# Reading a nanobody interface with the antitoxin YezG

The target is the antitoxin YezG from Jeotgalicoccus, or possibly one domain of it. The site spans strands and neighboring loops that mix aromatic, aliphatic and charged residues.

Target sequence: MGLFDFLKPEEDNNEADDKTQESYSELSTGLDDFPNPSWGQVESAVRDVIEAEDSFATLGFYNRNLEVDSLQCIKFENGYTIEALPARKSEEFGKIYHLDGLSYEETIKYFEEFYETQEISGYKNFSEDSL

Starting nanobody: QVQLQESGGGLVQPGGSLRLSCAASGFTFSEYDMYWVRQAPEKGLEWVSTIKRFGGRKYYKDSVKGRFTVSRDNAKNTLYLQMNSLKPEDAAQYYCARKNPRRGGYIYRGQGTQVTVSS

Predicted structure:
């Protein structure tokens, strides 16, 4: 039963991935990536974020022509920070719209809105940083 | 302390090729998605390519698909960008980048390496 070592041609498949990908969603955490996540997975990931450099939850909806295609949360001593991130192909790419000091309840409300509608209400009024 | 150092830029003719490298230190390289971004004079920052930490899936800006190939060598803590069929519009300062959860998505980047395309 030695099939695992023969399934890993680390051939670059970037061309096919880019050209064949439909719209998709992804939840990324410090430990794993979850394609097409359920709301339960998103909620659990946000709840599990702790105050550590490698702890985060990022929900993204890609290849949908969204201006902002991902929402990330991280945790500090004073609460959660959420970041609304302009899409890679947006003219606003490189900007970071963030809102700091949120409770868990405020944070999860933004994630639920983004999950259900792919919108982040009021993000243009958040604090702005750049890459 | 996270450090990223790009190299391999230079002057090439249209249609030429360059291979950029990014030496990473100060973090567990294999655990992070890595990005190439670029900036031409008086223009905004532009995303070029992403390579994911797990599985190594790769994504490209449409204008470079088929010409650029991103790759990583986790044993050497090095990110690469092979750029073929270079065009004048590819001329820019190129940066590799890593997420910084404490300061927003792509906050860590190096000083960059210049790519110039002219005949």

Numbering runs sequentially along each chain, without an antibody scheme, and all mutations are in the binder. Every structure and binding verdict here comes from computation rather than experiment.

## CDR3 and CDR2 against the strands and loops

Q: Binder Pro101 rests on target Phe56, and Ile107 grazes target Leu131. If only improved binders make the budget, does Pro101Phe + Ile107Trp qualify?

A: It qualifies; predicted binding rises, and this candidate becomes the running best. In a shifted pose, Phe101 meets target Phe56, Gln72 and Ile74, while Trp107 covers target Ile96 and Leu131. The rings probably bury more nonpolar surface, though neither earns separate credit.

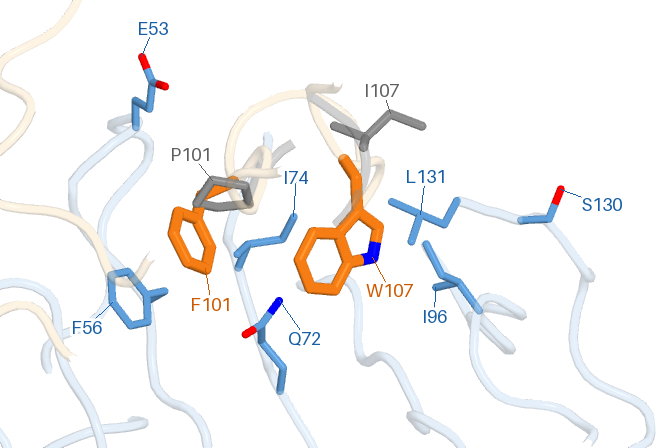
Pro101Phe + Ile107Trp, with old side chains gray, new ones orange, and target residues including Phe56, Ile74, Ile96 and Leu131 blue. The close-ups each come from a single predicted structure, whose polar contacts are dashed; only those that persist from model to model count as bonds in the text.

Q: Phe101 lies against target Phe56, Gln72 and Ile74. Claim: Phe101Glu makes a better binder than the running best. Agree or disagree?

A: Disagree; it is predicted to bind far worse. No reliable pose emerges, plausibly because this largely nonpolar patch is a costly place for a carboxylate.

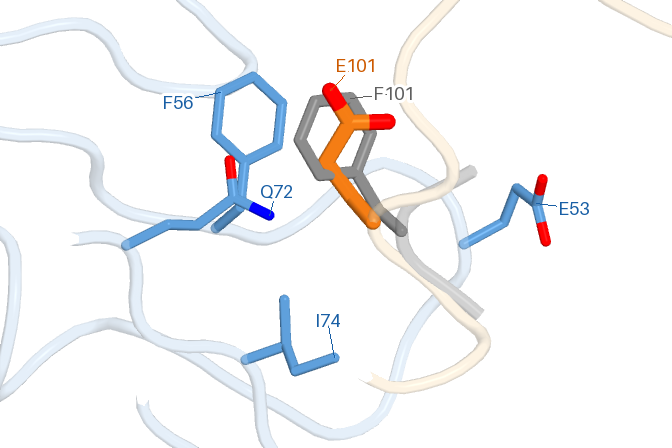
Phe101Glu with target Glu53, Phe56, Gln72 and Ile74.

Q: Binder Phe54 contacts target Leu31 and Asp32. Is Phe54Val an improvement?

A: No, it is computed to be on par, so phenylalanine stays. Valine only brushes target Asp32 and Asp33, suggesting that the ring's packing contributes little.

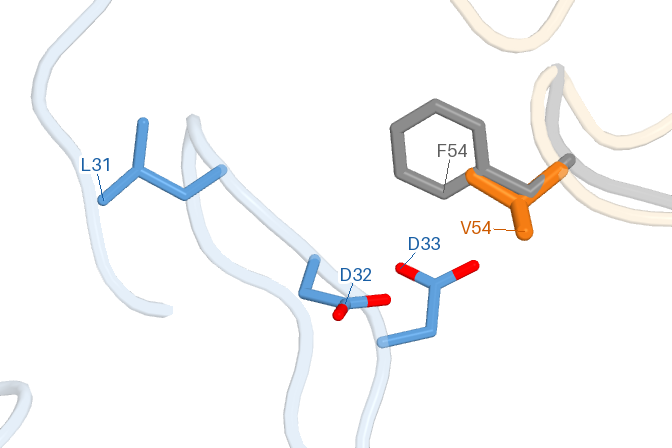
Phe54Val with target Leu31, Asp32 and Asp33.

## The three CDRs around the site

Q: Binder Glu31 and Arg57 lack steady contacts, while Arg102 forms a salt bridge with target Glu53. Will Glu31Arg + Arg57Asn + Arg102Ser engage the target more strongly?

A: Yes, more strongly in the model, and all three mutations carry forward. Arg31 pairs with target Asp54 and hydrogen-bonds to the backbone of target Gly30. Ser102 still touches target Glu53, and Asn57 has no steady partner. Trading an acid for a base near acidic target residues may help, but that change is not isolated.

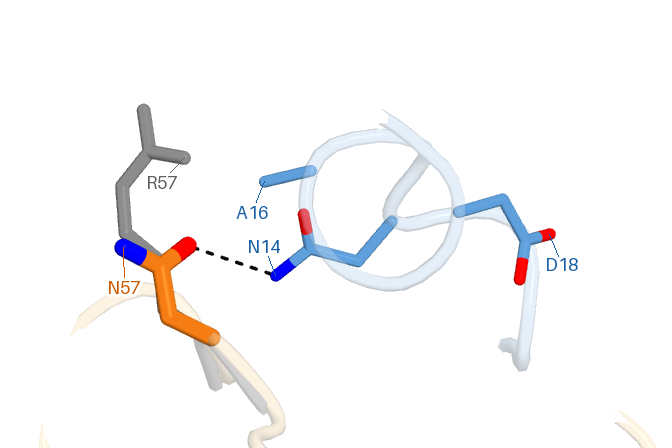
Arg57Asn with target Asn14, Ala16 and Asp18.

Q: Gly55 has no steady contact, Gly104 skims target Ile74, Phe76 and Glu83, and Tyr106 hydrogen-bonds to target Asp129. Is Gly55Ser + Gly104Pro + Tyr106Phe a weaker or stronger partner?

A: Stronger, the prediction suggests, and it becomes the running best. The pose moves, seating Pro104 against target Phe76, Thr81 and His98. Ser55 grazes target Asn13, and Phe106 grazes target Glu83 and Ile96. Proline may add packing and stiffen the loop, though its share is unknown.

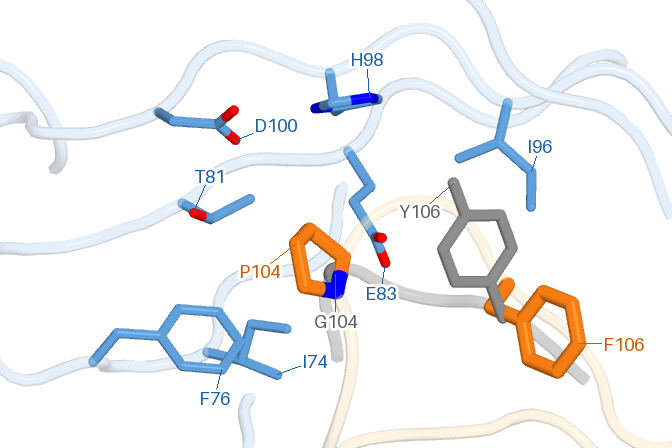
Gly104Pro + Tyr106Phe with target Phe76, Thr81, Glu83, Ile96 and His98.

Q: Tyr35 brushes target Arg88, Asn57 now touches target Thr20, and Lys99 skims target Thr58, Ser70, Gln72 and Leu85. Does Tyr35Glu + Asn57Gly + Lys99His qualify as an improved binder?

A: It doesn't; predicted binding is flat, and none is kept. Glu35 forms a salt bridge and His99 a hydrogen bond with target Arg88, while Gly57 loses contact. The pose shifts, and losses elsewhere, including Arg31's backbone bond to the target, may cancel the gains.

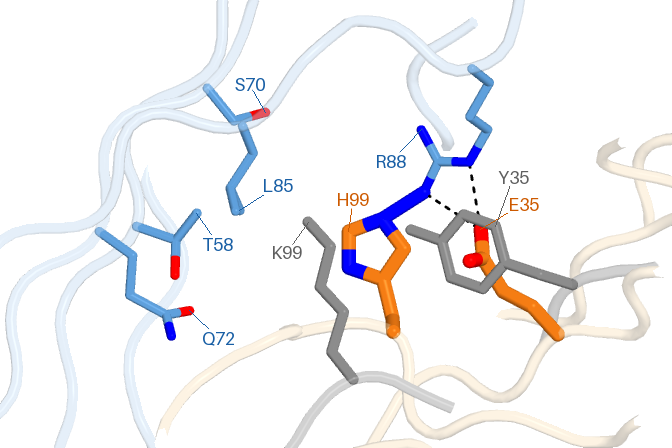
Tyr35Glu + Lys99His with target Gln72, Leu85 and Arg88.

## CDR3 and its neighbors over the strands

Q: Binder Asn100 grazes target Gln72, and Phe101 covers target Phe56, Gln72 and Ile74. Claim: Asn100Ser + Phe101Tyr beats the running best. Agree or disagree?

A: Agree; it is predicted to bind better, and both mutations stay. Ser100 still grazes target Gln72, and Tyr101 contacts target Phe56 and Gln72. These local contacts do not explain the gain, though new packing elsewhere, against target Arg88 and Leu85, might contribute.

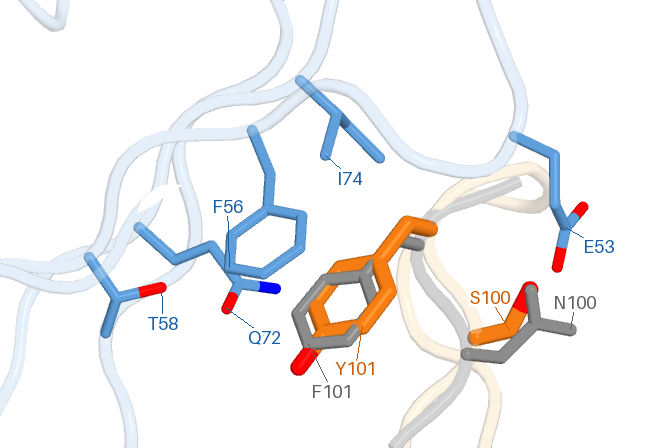
Asn100Ser + Phe101Tyr with target Phe56, Gln72 and Ile74.

Q: Lys99 makes a salt bridge with target Glu83 and lies against target Leu85 and Ile96. Is Lys99Leu an improvement?

A: Yes, a predicted improvement, and the new running best. Leucine only lightly touches target Leu85 and Ile96, while Trp107 gains contact with target Gly94. Partly burying lysine's charge beside nonpolar residues may cost more than its salt bridge repays.

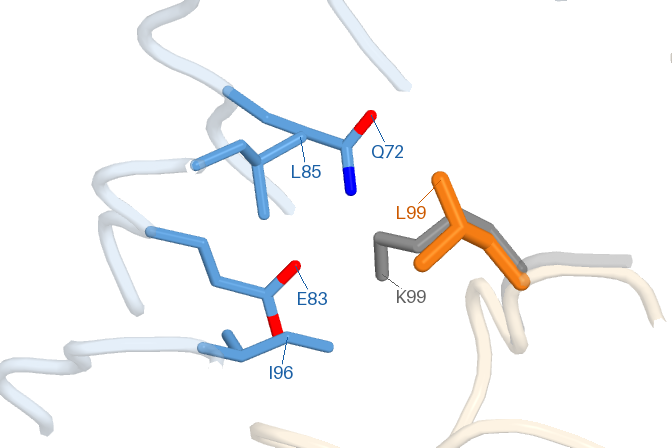
Lys99Leu with target Glu83, Leu85 and Ile96.

Q: Asn57 now lacks a steady partner, and Leu99 brushes target Leu85 and Ile96. Trp107 contacts target Phe93, Gly94, Ile96 and Leu131, hydrogen-bonding to the Gly94 backbone. Will Asn57Ile + Leu99Arg + Trp107Tyr engage more strongly?

A: No, far less strongly by prediction. Ile57 makes no steady contact, Arg99 rests on target Leu85, and Tyr107 retains only target Ile96 and Leu131. The smaller ring and the restored charge are both plausible causes.

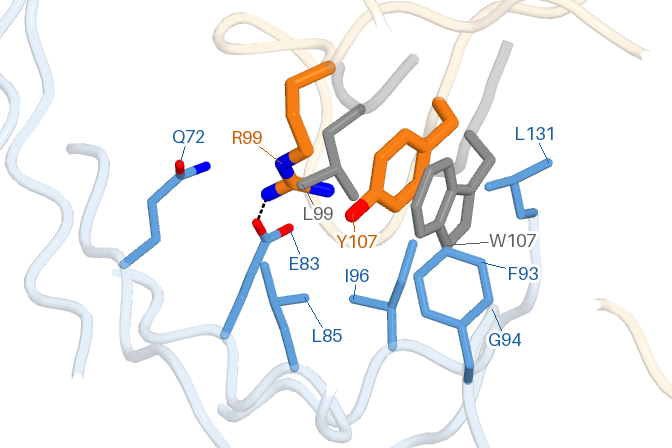
Leu99Arg + Trp107Tyr with target Leu85, Phe93, Gly94, Ile96 and Leu131.

Q: Binder Asp33 has no steady target contact. Is the Asp33Glu candidate a weaker or stronger partner?

A: Apparently neither, as computed, so aspartate remains. Glutamate keeps the charge and also finds no partner, which probably explains the tie.

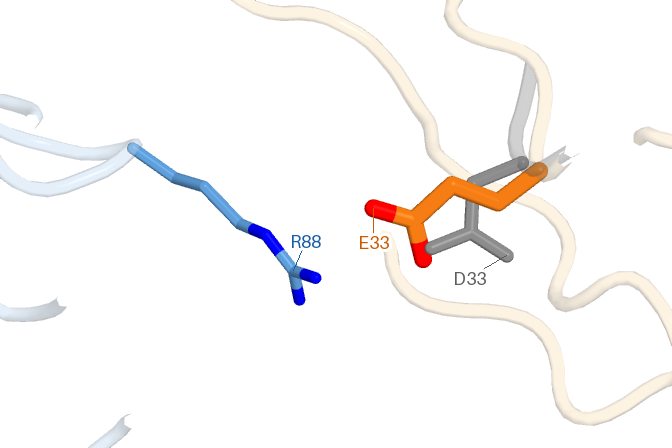
Binder Asp33Glu with target Arg88.

Q: Tyr101 now contacts target Phe56, Gln72 and Ile74, and Gly105's backbone hydrogen-bonds to target Glu83. Does Tyr101Phe + Gly105Ile earn a place in a budget reserved for improvements?

A: It doesn't; predicted binding falls sharply. Ile105 has no steady contact, and Phe101 keeps only target Ile74. Since phenylalanine serves at 101 in earlier running bests, the likelier cause is isoleucine distorting the loop.

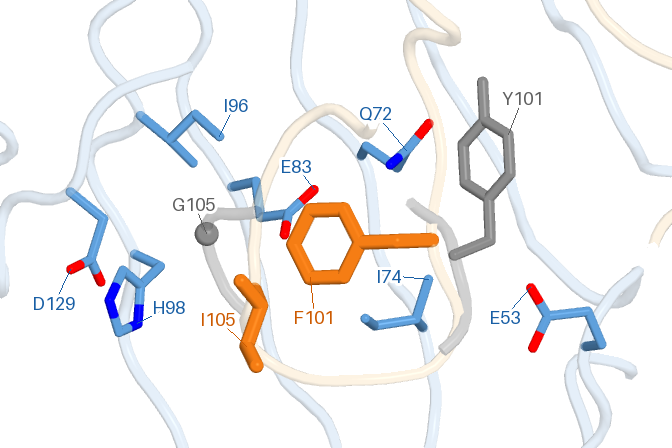
Tyr101Phe + Gly105Ile with target Gln72, Ile74, Glu83 and Ile96.

## The CDR2 flank and the far side of CDR3

Q: Tyr59 leans on target Arg88, binder Arg98 lacks steady contacts, and Arg103 skims target Ile74, Phe76 and Glu83. Claim: Tyr59Glu + Arg98Ala + Arg103Tyr binds better. Agree or disagree?

A: Disagree; modelled binding is far worse. Glu59 bonds with target Tyr24 and Arg88, Ala98 has no partner, and Tyr103 grazes target Ile74 and Glu83. Contacts with target Gly30 and Phe93 disappear. Removing two positive charges and adding a negative one may suit this acidic target poorly.

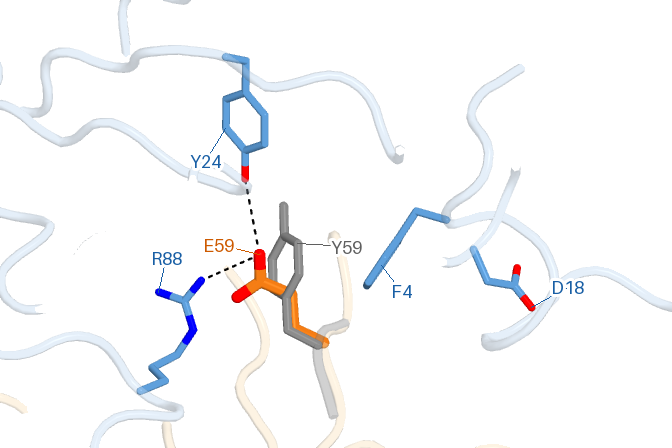
Tyr59Glu with target Phe4, Asp18, Tyr24 and Arg88.

Q: Asn57 remains unpartnered, Leu99 skims target Leu85 and Ile96, and Trp107 spans target Phe93, Gly94, Ile96 and Leu131. Is Asn57Arg + Leu99Arg + Trp107Tyr an improvement?

A: No, the prediction is a large step backward. Arg57 reaches target Asp17, and Arg99 bonds with target Gln72 and Glu83, but Tyr107 again misses target Phe93 and Gly94. The new polar contacts seemingly cannot offset losing tryptophan, burying a charge, or both.

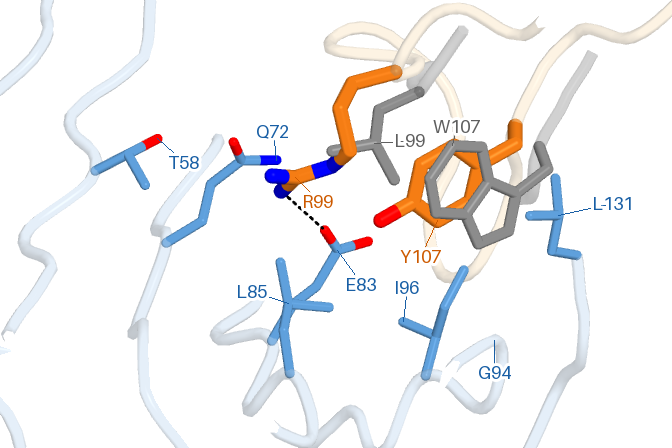
Leu99Arg + Trp107Tyr with target Gln72, Glu83, Gly94, Ile96 and Leu131.

Q: Pro104 sits on target Phe76, and Trp107 holds its four target neighbors and its hydrogen bond. Will Pro104Gly + Trp107Phe engage more strongly?

A: No, far less strongly in the model. The pose shifts, Gly104 loses contact, and Phe107 touches only target Leu131. Phenylalanine lacks tryptophan's ring NH and glycine may loosen the loop, so either could contribute.

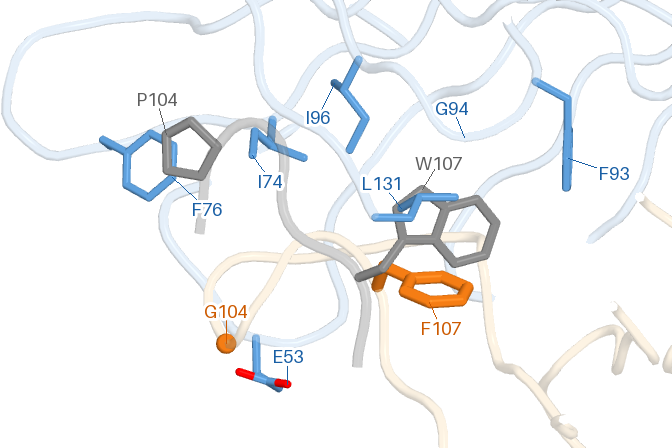
Pro104Gly + Trp107Phe with target Phe76, Phe93, Gly94, Ile96 and Leu131.

Q: Asn57 still makes no steady target contact. Is the Asn57Ile candidate a weaker or stronger partner?

A: Stronger, it appears from the prediction, and it becomes the running best. Ile57 also lacks steady contacts, so the effect may be indirect: Tyr59 gains a hydrogen bond to target Tyr24, and Leu99 settles against target Ile96. This suggests that the earlier triple containing Asn57Ile suffers from its other mutations.

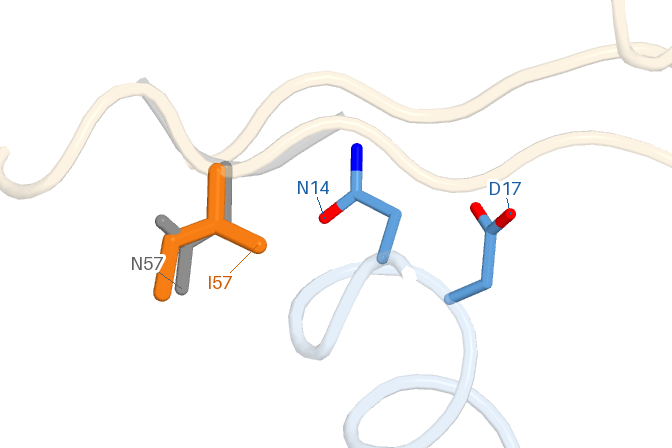
Asn57Ile with target Asn14 and Asp17.

Q: Gly105 bonds through its backbone to target Glu83. Does Gly105Thr qualify as an improved binder?

A: It doesn't; predicted binding goes down. Thr105 hydrogen-bonds to target Glu83 and touches target Ile96, but Leu99 loses its own contact there. As with isoleucine, a branched side chain may disturb a loop shape that glycine allows.

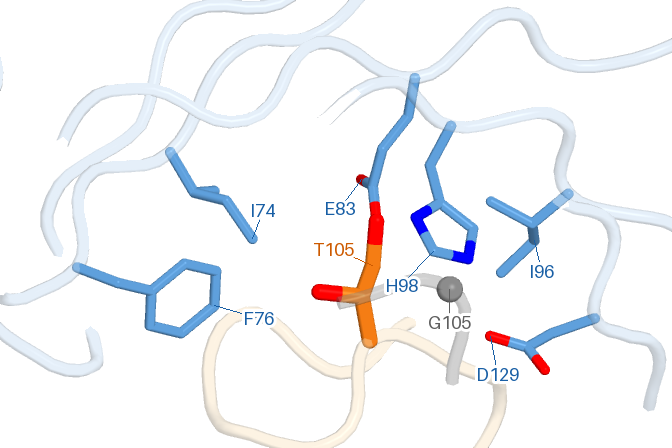
Gly105Thr with target Glu83, Ile96 and His98.

## The whole interface

The overall best is the candidate made by Asn57Ile alone, predicted to bind far better than the start. Relative to the starting nanobody, it carries Glu31Arg + Gly55Ser + Arg57Ile + Lys99Leu + Asn100Ser + Pro101Tyr + Arg102Ser + Gly104Pro + Tyr106Phe + Ile107Trp.

Final sequence: QVQLQESGGGLVQPGGSLRLSCAASGFTFSRYDMYWVRQAPEKGLEWVSTIKRFSGIKYYKDSVKGRFTVSRDNAKNTLYLQMNSLKPEDAAQYYCARLSYSRPGFWYRGQGTQVTVSS

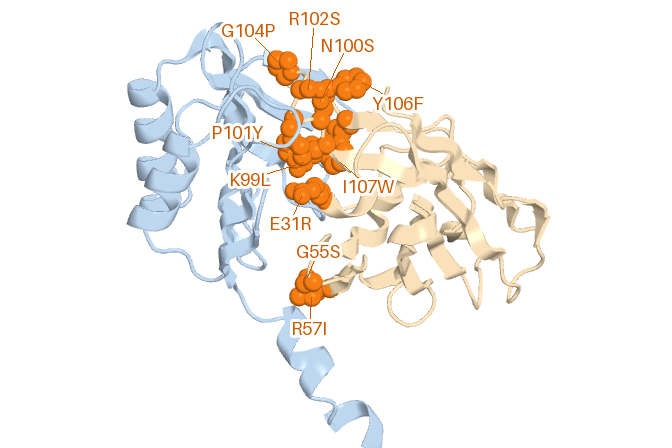
The final complex, with the target pale blue, the binder pale orange, and side chains that differ from the start as orange spheres.

The predictions favor a CDR3 that lays nonpolar surface across the site: tryptophan at 107 against target Phe93, Gly94, Ile96 and Leu131, an aromatic ring at 101 against target Phe56, Gln72 and Ile74, and leucine at 99 beside target Ile96. They also favor glycine at 105, bonded to target Glu83, and isoleucine at 57. Proline at 104, on target Phe76, is supported only by combined mutations, as is Trp107.

Unchanged binder residues complete the modelled interface. Tyr35, Val37, Leu45 and Trp47 surround target Phe93, while Lys52, Arg53, Asp62 and Arg98 pair with target Glu26, Asp33, Lys89 and Glu53, respectively.

The predictions disfavor an acid at 101, branched residues at 105, and combinations that shrink the ring at 107, place arginine at 99, or strip arginines from 98 and 103 while adding an acid. They do not reliably reward an extra salt bridge when packing is lost elsewhere.